# An antibody against an acidic helical face of a PqqD family protein

A helical surface that mixes carboxylates with small and nonpolar residues poses a double problem: a partner must cover the nonpolar patches without stripping water from charges it cannot satisfy. The PqqD family protein of Enterocloster aldenensis offered such a surface to an antibody Fv.

Target sequence, possibly a single domain: MCDILEKERAEGKAEGKAEGMAEGIAAFILDNLEEHKTEEQILAKLVKRFSLSREEAGKYLAEYVPKD

Starting Fv: VH: QVQLQESGPGLVKPSETLSLTCTVSGGSGSIRLHYWGWIRQPPGKGLEWIGSIIGRRLTSYNPSLKSRVTISVDTSKNQFSLKMNSMTAADTAVYYCARGLRQPSPTPPPRRSYAFDYWGQGTLVTVSS VL: QSALTQPPSVSGAPGQRVAISCTGSSANIGAGYPVHWYQQLPRTAPKLLIYGNSKRPSGVPDRFSGSQSGTSASLVITGLQPEDEADYFCQSYDGSLRASVFGTGTKVTVL

Predicted structure:
């Protein structure tokens, strides 16, 4: 019982942080794209600022950069 | 200048699914480069945020509606859509699509409180048997 | 109760000043989430009037101003005009509800 309630609170907090981080990354990518930064410049900044691996940063960036 | 237009049925039977589409025209760039939202307003009442999408698939939903709402994007048609299942009379409202204005947050936490700077004209959806 | 509460109505004569409060909590405005304001003329879509607590979009007259202090925000209209008669809504984010929230709305009547 107590463990269930604490788990639900912890899961709510974790979901809130994950949602906020994803939104922060999206805003960062979009701001840099508006400033005409290259994909490589944005990747480097994502790795440094958000402590992401290059693979993780690439996955986020791909959601906002058209392949065509 | 960006223009948004809602389309979909004006009448939905109870328990059925509402499906609305917002077509985005004007302006530059892909729909995946912007913030988009759905907001509703029951007749004579206030505004309620339904949910938002950033880019192609980064969604967030009003938790009171989350179990029955899906927002999606069709980049090839420059459209985004709302599906809401299990409709009831309480869901009768004018439904608006809107574009989110990206802005810096003055303090943490991250940006979840963007304004909506362009709105569609709204479409009345009535839930009636 | 609503997360953001506004007075149901305010009124003023042409040329006068009216103020609309938006009362929140430590979960929303008090947590530093910005406040936005919308004007809704009868039978029309809302129009963004103020964003980021105090910024005006292009085309919004400077007689509209916004401010934030503590857990509350305020929209002030000076030099009240007949065309300002409308409903006004504040908006912010609530960290407890994990939702974007709109205020209860205020009808401004020009006497």
């Amino acid at each position: 019982m107590c463990d269930i309630l604490e788990k639900e609170r912890a899961e709510g907090k974790a979901e809130g942080k994950a949602e906020g981080m994803a939104e922060g990354i999206a805003a960062f990518i979009l701001d840099n794209l508006e400033e005409h930064k290259t994909e490589e410049q944005i990747l480097a900044k994502l790795v440094k600022r958000f402590s992401l691996s290059r693979e993780e940063a690439g996955k986020y960036l791909a959601e906002y950069v058209p392949k065509d | 200048q960006v223009q948004l237009q809602e389309s979909g049925p004006g009448l939905v039977k109870p328990s059925e699914t509402l499906s609305l589409t917002c077509t985005v025209s004007g302006g530059s760039g892909s729909i995946r480069l912007h913030y988009w939202g759905w907001i509703r307003q029951p007749p004579g009442k206030g505004l309620e945020w339904i949910g938002s999408i950033i880019g192609r698939r980064l969604t967030s939903y009003n938790p009171s509606l989350k179990s029955r709402v899906t927002i999606s994007v069709d980049t090839s048609k420059n459209q985004f859509s709302l599906k809401m299942n299990s409709m009831t009379a309480a869901d009768t409202a004018v439904y608006y699509c809107a574009r989110g204005l990206r802005q810096p947050s003055p303090t943490p936490p991250p940006r979840r409180s963007y304004a909506f700077d362009y709105w569609g004209q709204g479409t009345l959806v009535t839930v009636s048997s | 109760q609503s997360a953001l509460t506004q007075p149901p109505s305010v009124s003023g004569a042409p040329g006068q000043r009216v103020a609309i409060s938006c009362t929140g909590s430590s979960a929303n405005i008090g947590a530093g989430y910005p406040v936005h304001w919308y004007q809704q003329l009868p039978r029309t879509a809302p129009k963004l009037l103020i964003y980021g607590n105090s910024k005006r979009p292009s085309g919004v007259p400077d007689r509209f101003s916004g401010s934030q202090s503590g857990t509350s925000a305020s929209l002030v209209i000076t030099g009240l005009q007949p065309e300002d008669e409308a409903d006004y809504f504040c908006q912010s984010y609530d960290g407890s509800l994990r939702a974007s929230v709109f205020g209860t709305g205020t009808k401004v009547t020009v006497l």

All structures and affinity judgments here came from computation, and none was tested by experiment. HC and LC mark the antibody's heavy and light chains, each numbered sequentially; residues without a chain label belong to the target. Each round was compared with the parent sequence, the best design up to that point.

## Round 1: HC Arg56→Lys and Arg102→Glu

Replacing these two arginines decreased predicted affinity. HC Arg56, in CDR-H2, had formed a salt bridge with Glu63, while HC Arg102, in CDR-H3, had paired with Asp31 and Glu34. The variant had no reliable pose, but a glutamate facing two carboxylates would probably be repelled. The parent stayed.

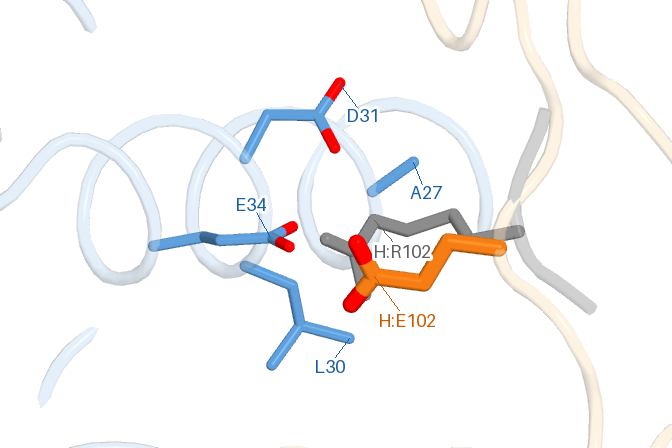
HC Arg102→Glu near target Ala27, Leu30, Asp31 and Glu34, with the old side chain gray, the new one orange and target residues blue. The close-ups each come from a single predicted structure, whose polar contacts are dashed; a bond that most other predictions lack is treated as absent in the text.

## Round 2: HC Gly55→Leu and Arg102→Tyr

Predicted affinity fell with this pair, which was discarded. HC Gly55 had only grazed Tyr64. No dependable structure emerged, though leucine may have crowded CDR-H2, and a neutral tyrosine could not replace the two salt bridges of HC Arg102.

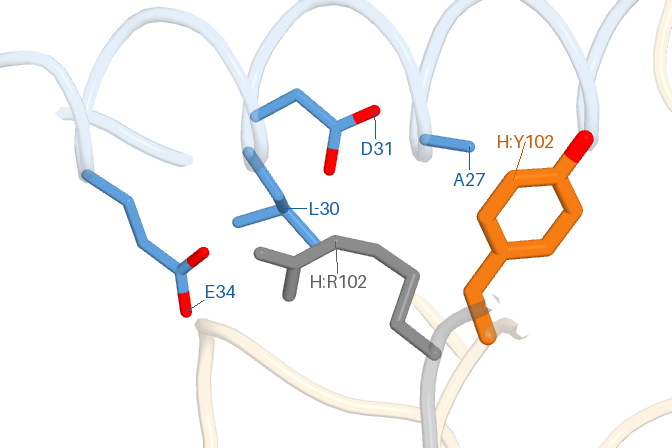
HC Arg102→Tyr, laid onto the parent's pose, near target Ala27, Leu30, Asp31 and Glu34.

## Round 3: HC Arg102→Tyr and Pro110→Asn

The same tyrosine, now with an asparagine in CDR-H3, also lowered predicted affinity and was dropped. HC Pro110 had merely brushed Gly20 and Gly24. The pose was uncertain, but the lost charge at HC position 102 seemed the likelier cause.

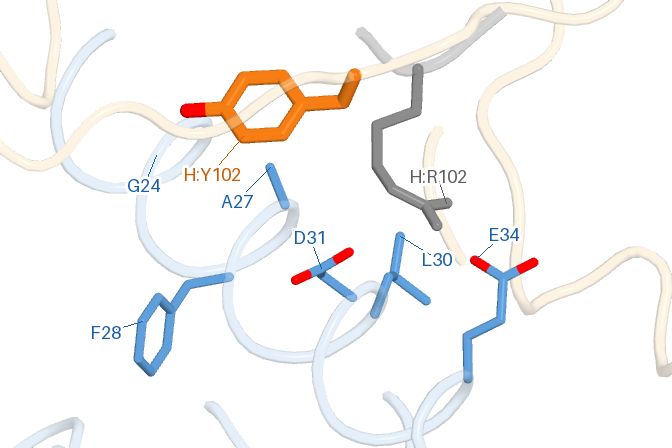
HC Arg102→Tyr near target Ala27, Leu30, Asp31 and Glu34.

## Round 4: HC Arg32→Gly and Arg56→Lys

These mutations decreased predicted affinity, leaving the parent in place. HC Arg32, in CDR-H1, had rested against Tyr64, and glycine had no side chain to offer there. Lysine preserved the charge at HC position 56 but with less reach and fewer hydrogen-bond donors. Without a trustworthy pose, either loss remained plausible.

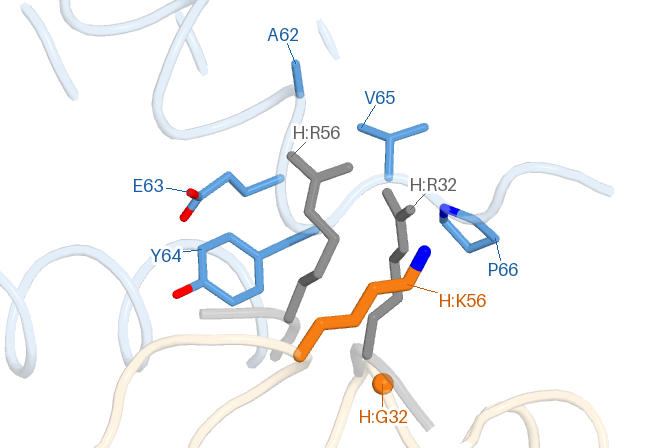
HC Arg32→Gly and Arg56→Lys beside target Ala62 through Pro66.

## Round 5: HC Arg32→Thr, Arg102→Gly and Arg111→Lys

Predicted affinity declined, and the trio was set aside. HC Arg111 had made only marginal contact with Glu23. The variant's placement was unresolved, but threonine may have been too short to cover Tyr64, and glycine could not pair with Asp31 or Glu34.

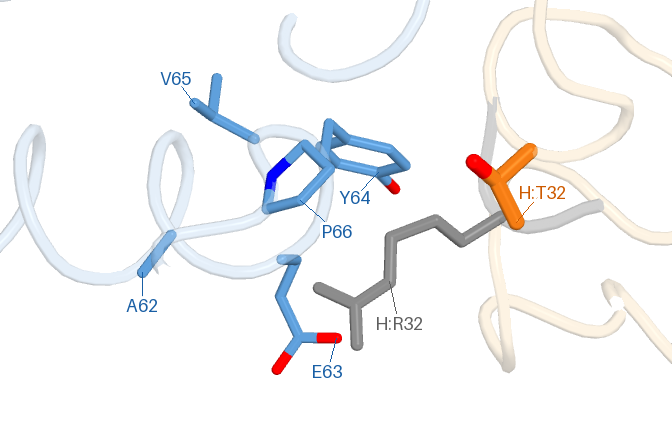
HC Arg32→Thr beside target Ala62 through Pro66.

## Round 6: HC Arg32→Lys, Arg56→Gln and Pro110→Asp

A decrease in predicted affinity ruled out this set too. No convincing pose was found. Glutamine removed a positive partner for Glu63 and aspartate added negative charge near an acidic face, either of which might have mattered more than the conservative lysine.

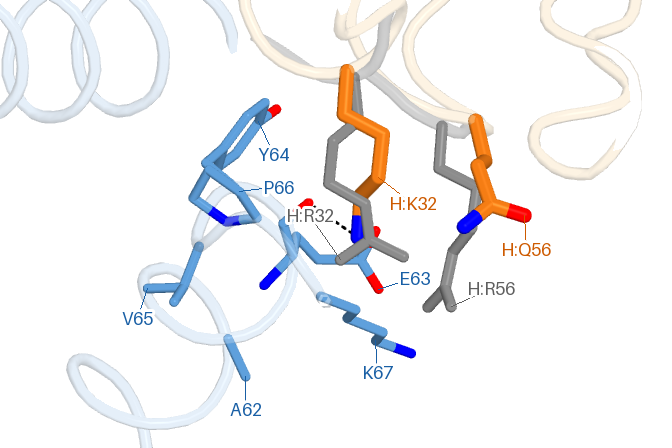
HC Arg32→Lys and Arg56→Gln beside target Ala62 through Lys67.

## Round 7: HC Leu33→Ser, Gly55→Lys and Leu58→Val

The three mutations lowered predicted affinity and were not kept. HC Leu33 had lain against Leu30 and Tyr64, and HC Leu58 against Ala22 and Glu23. Shortening both plausibly sacrificed packing, although the uncertain pose left this, and the part played by lysine, unsettled.

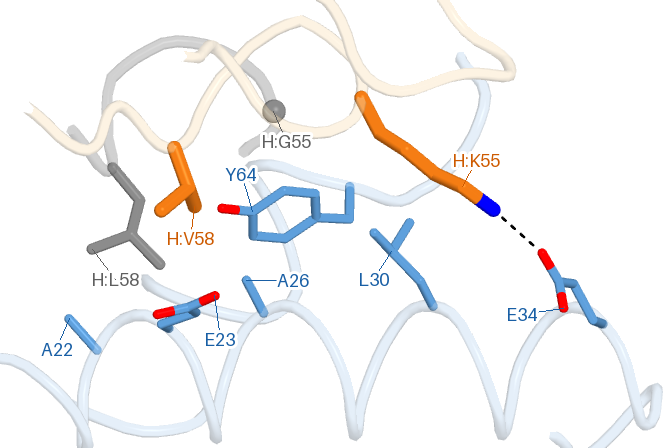
HC Leu58→Val and Gly55→Lys with target Ala22, Glu23, Ala26, Leu30 and Tyr64.

## Round 8: HC Arg32→Phe, Leu33→Arg and Arg111→Thr

Predicted affinity increased sharply, and this variant became the parent. Where HC Arg32 had met only Tyr64, phenylalanine also covered Val65 and Pro66, a nonpolar stretch suited to a ring. HC Arg33 still packed against Leu30, reached Leu33, and traded packing on Tyr64 for a hydrogen bond to its backbone.

HC Thr111 lay against Glu23 and hydrogen-bonded to it. The unchanged HC Arg56 gained packing on Glu63 and hydrogen bonds to the backbone of Glu63 and Val65. All three sites made new contacts, so no single mutation could claim the gain.

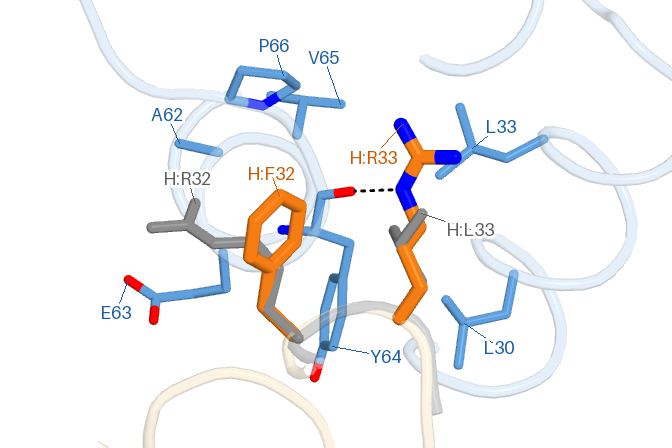
HC Arg32→Phe and Leu33→Arg with target Leu30, Leu33, Tyr64, Val65 and Pro66.

## Round 9: HC Arg57→Leu and Pro109→Glu

This pair caused a steep decrease in predicted affinity and was rejected. HC Arg57 had formed a salt bridge with Glu63, despite lying near the like-charged Lys67, and HC Pro109 had sat against Gly20. No reliable pose remained. Losing the ion pair and bringing a carboxylate toward an acidic helix were both credible causes.

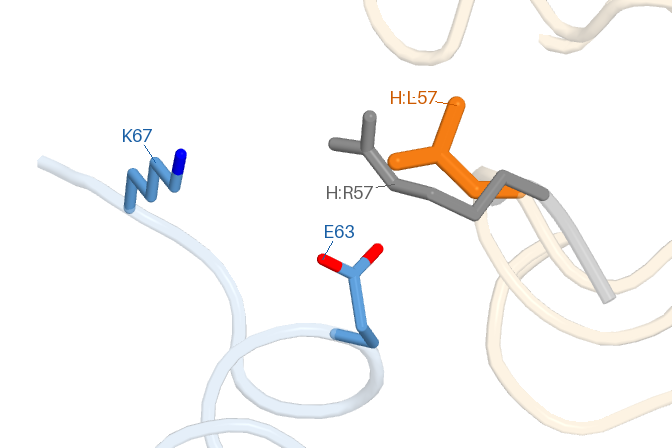
HC Arg57→Leu near target Glu63 and Lys67.

## Round 10: HC Pro106→Val and Pro110→Asn

Replacing these CDR-H3 prolines increased predicted affinity, and both mutations were carried forward. Neither proline had held a steady contact in the parent. Valine now packed against Ala27 and Phe28, while asparagine stayed uninvolved, and HC Arg57 no longer sat close to Lys67. The nonpolar contact may have helped, as may a freer loop backbone.

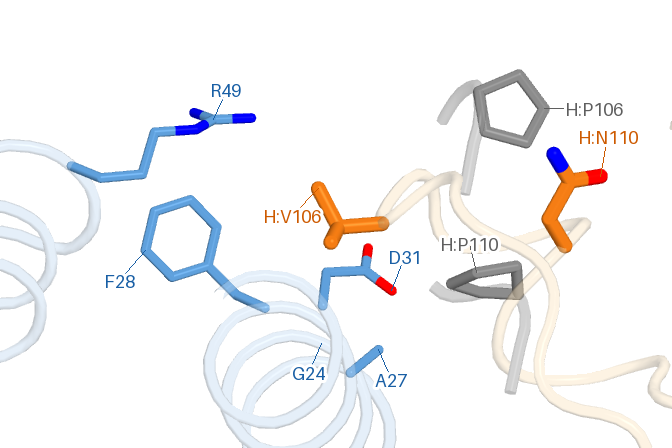
HC Pro106→Val and Pro110→Asn, with the old binder laid onto the new pose, near target Gly24, Ala27, Phe28 and Asp31.

## Round 11: HC Ser105→Arg and Val106→Thr

Predicted affinity rose again, giving a new parent. HC Ser105 had scarcely reached Asp31, whereas arginine hydrogen-bonded to it through its own backbone. Threonine gave up the valine's packing and only skimmed Ala27 and Asp31, but HC Pro108 settled against Gly24 and HC Ile54 against Glu23. The seating of the loop therefore seemed to matter more than a nonpolar side chain at HC position 106.

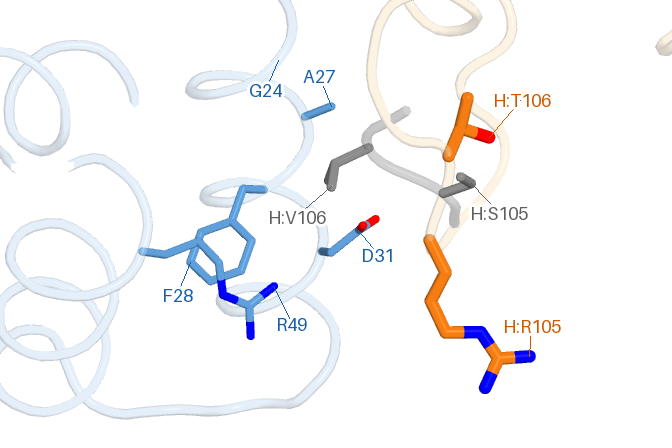
HC Val106→Thr and Ser105→Arg near target Gly24, Ala27, Phe28 and Asp31.

## Round 12: HC Tyr35→Ser and Arg56→His

With these mutations, predicted affinity decreased greatly, and the parent was retained. Serine lost the tyrosine's packing on Leu30. Histidine only grazed Ala62, Glu63 and Tyr64, apparently too short to make the arginine's bonds to the Glu63 and Val65 backbone. HC Arg33 also let go of Leu30 and Tyr64, and HC Ile54 of Glu23. New packing of HC Thr111 on Ala27 did not compensate.

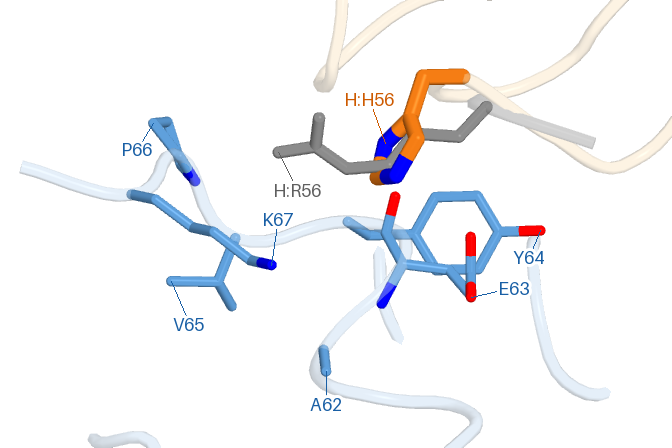
HC Arg56→His beside target Ala62 through Lys67.

## Round 13: HC Leu58→Tyr, HC Arg112→Leu and LC Arg98→Tyr

A large drop in predicted affinity eliminated this set. HC Arg112 had paired with Glu19 and Glu23 and bonded to the Gly16 backbone; LC Arg98, in CDR-L3, had paired with Glu15 and Glu19. The pose was undetermined, but neutral replacements presumably stranded these glutamates, and tyrosine may have been too bulky against Ala22.

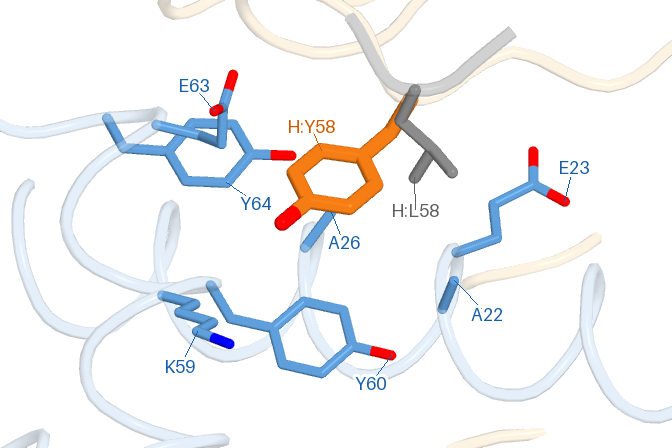
HC Leu58→Tyr near target Ala22, Glu23, Ala26 and Tyr64.

## Round 14: HC Ile54→Ala and Arg57→Asn

Shortening these CDR-H2 residues markedly decreased predicted affinity, so neither change was kept. Alanine lost the isoleucine's packing on Glu23 and hardly reached Tyr64, while asparagine reduced the Glu63 salt bridge to a glancing contact. HC Arg56 found new bonds to the target backbone and HC Ser60 one to Glu23. However, HC Arg33, Arg105 and Pro108 lost their holds on Leu30, Asp31 and Gly24, respectively, suggesting a wider shift.

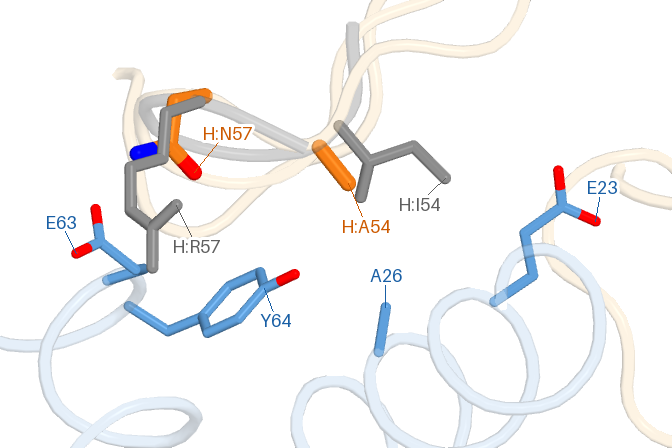
HC Ile54→Ala and Arg57→Asn with target Glu23, Ala26, Glu63 and Tyr64.

## Round 15: HC Phe32→Trp, Arg33→Ser and Gly55→Ala

Predicted affinity fell far below that of the parent, which was kept. The variant had no dependable pose. Serine probably could not match the reach of HC Arg33 to Leu30, Leu33 and the Tyr64 backbone. Whether tryptophan fitted over Tyr64 through Pro66, or alanine within CDR-H2, could not be judged separately.

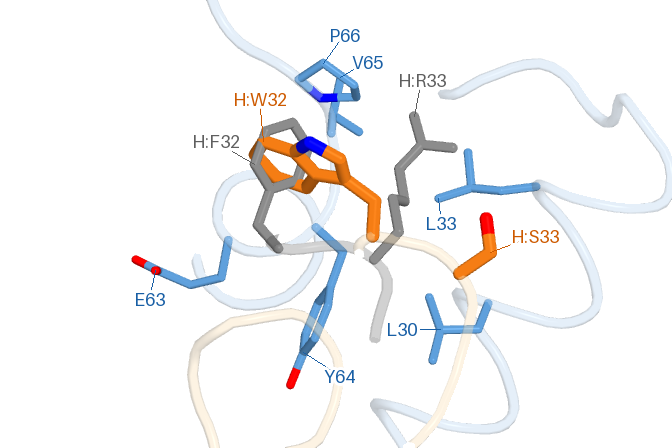
HC Phe32→Trp and Arg33→Ser with target Leu30, Leu33, Tyr64, Val65 and Pro66.

## The resulting design

The best design came from round 11 and carried HC Arg32→Phe, Leu33→Arg, Ser105→Arg, Pro106→Thr, Pro110→Asn and Arg111→Thr. Its interface was modelled with confidence, and its predicted affinity was far above the starting level.

Final Fv: VH: QVQLQESGPGLVKPSETLSLTCTVSGGSGSIFRHYWGWIRQPPGKGLEWIGSIIGRRLTSYNPSLKSRVTISVDTSKNQFSLKMNSMTAADTAVYYCARGLRQPRTTPPNTRSYAFDYWGQGTLVTVSS VL: QSALTQPPSVSGAPGQRVAISCTGSSANIGAGYPVHWYQQLPRTAPKLLIYGNSKRPSGVPDRFSGSQSGTSASLVITGLQPEDEADYFCQSYDGSLRASVFGTGTKVTVL

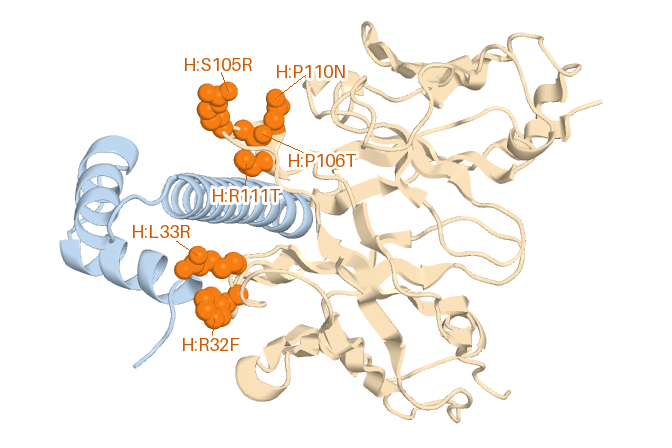
The final complex, with the target pale blue, the binder pale orange and side chains that differ from the start as orange spheres.

## What the predictions favored

The predictions favored arginines facing the target's acidic groups: LC Arg98 and HC Arg112 at Glu15, Glu19 and Glu23, HC Arg102 at Asp31 and Glu34, and HC Arg57 at Glu63. Long hydrogen-bond donors at HC positions 33 and 56 suited the backbone from Glu63 to Val65.

Nonpolar coverage came from HC Phe32 over Tyr64 through Pro66, HC Tyr35 on Leu30, HC Ile54 on Tyr64 and HC Leu58 on Ala22. The CDR-H3 tip was more adaptable, with HC positions 105 and 108 holding Asp31 and Gly24.

Variants that removed the salt-bridging arginines, added carboxylates, shortened these packing residues or replaced HC Gly55 all had lower predicted affinity. Because mutations always came in groups, these were patterns to avoid, with the cost of each individual change left uncertain.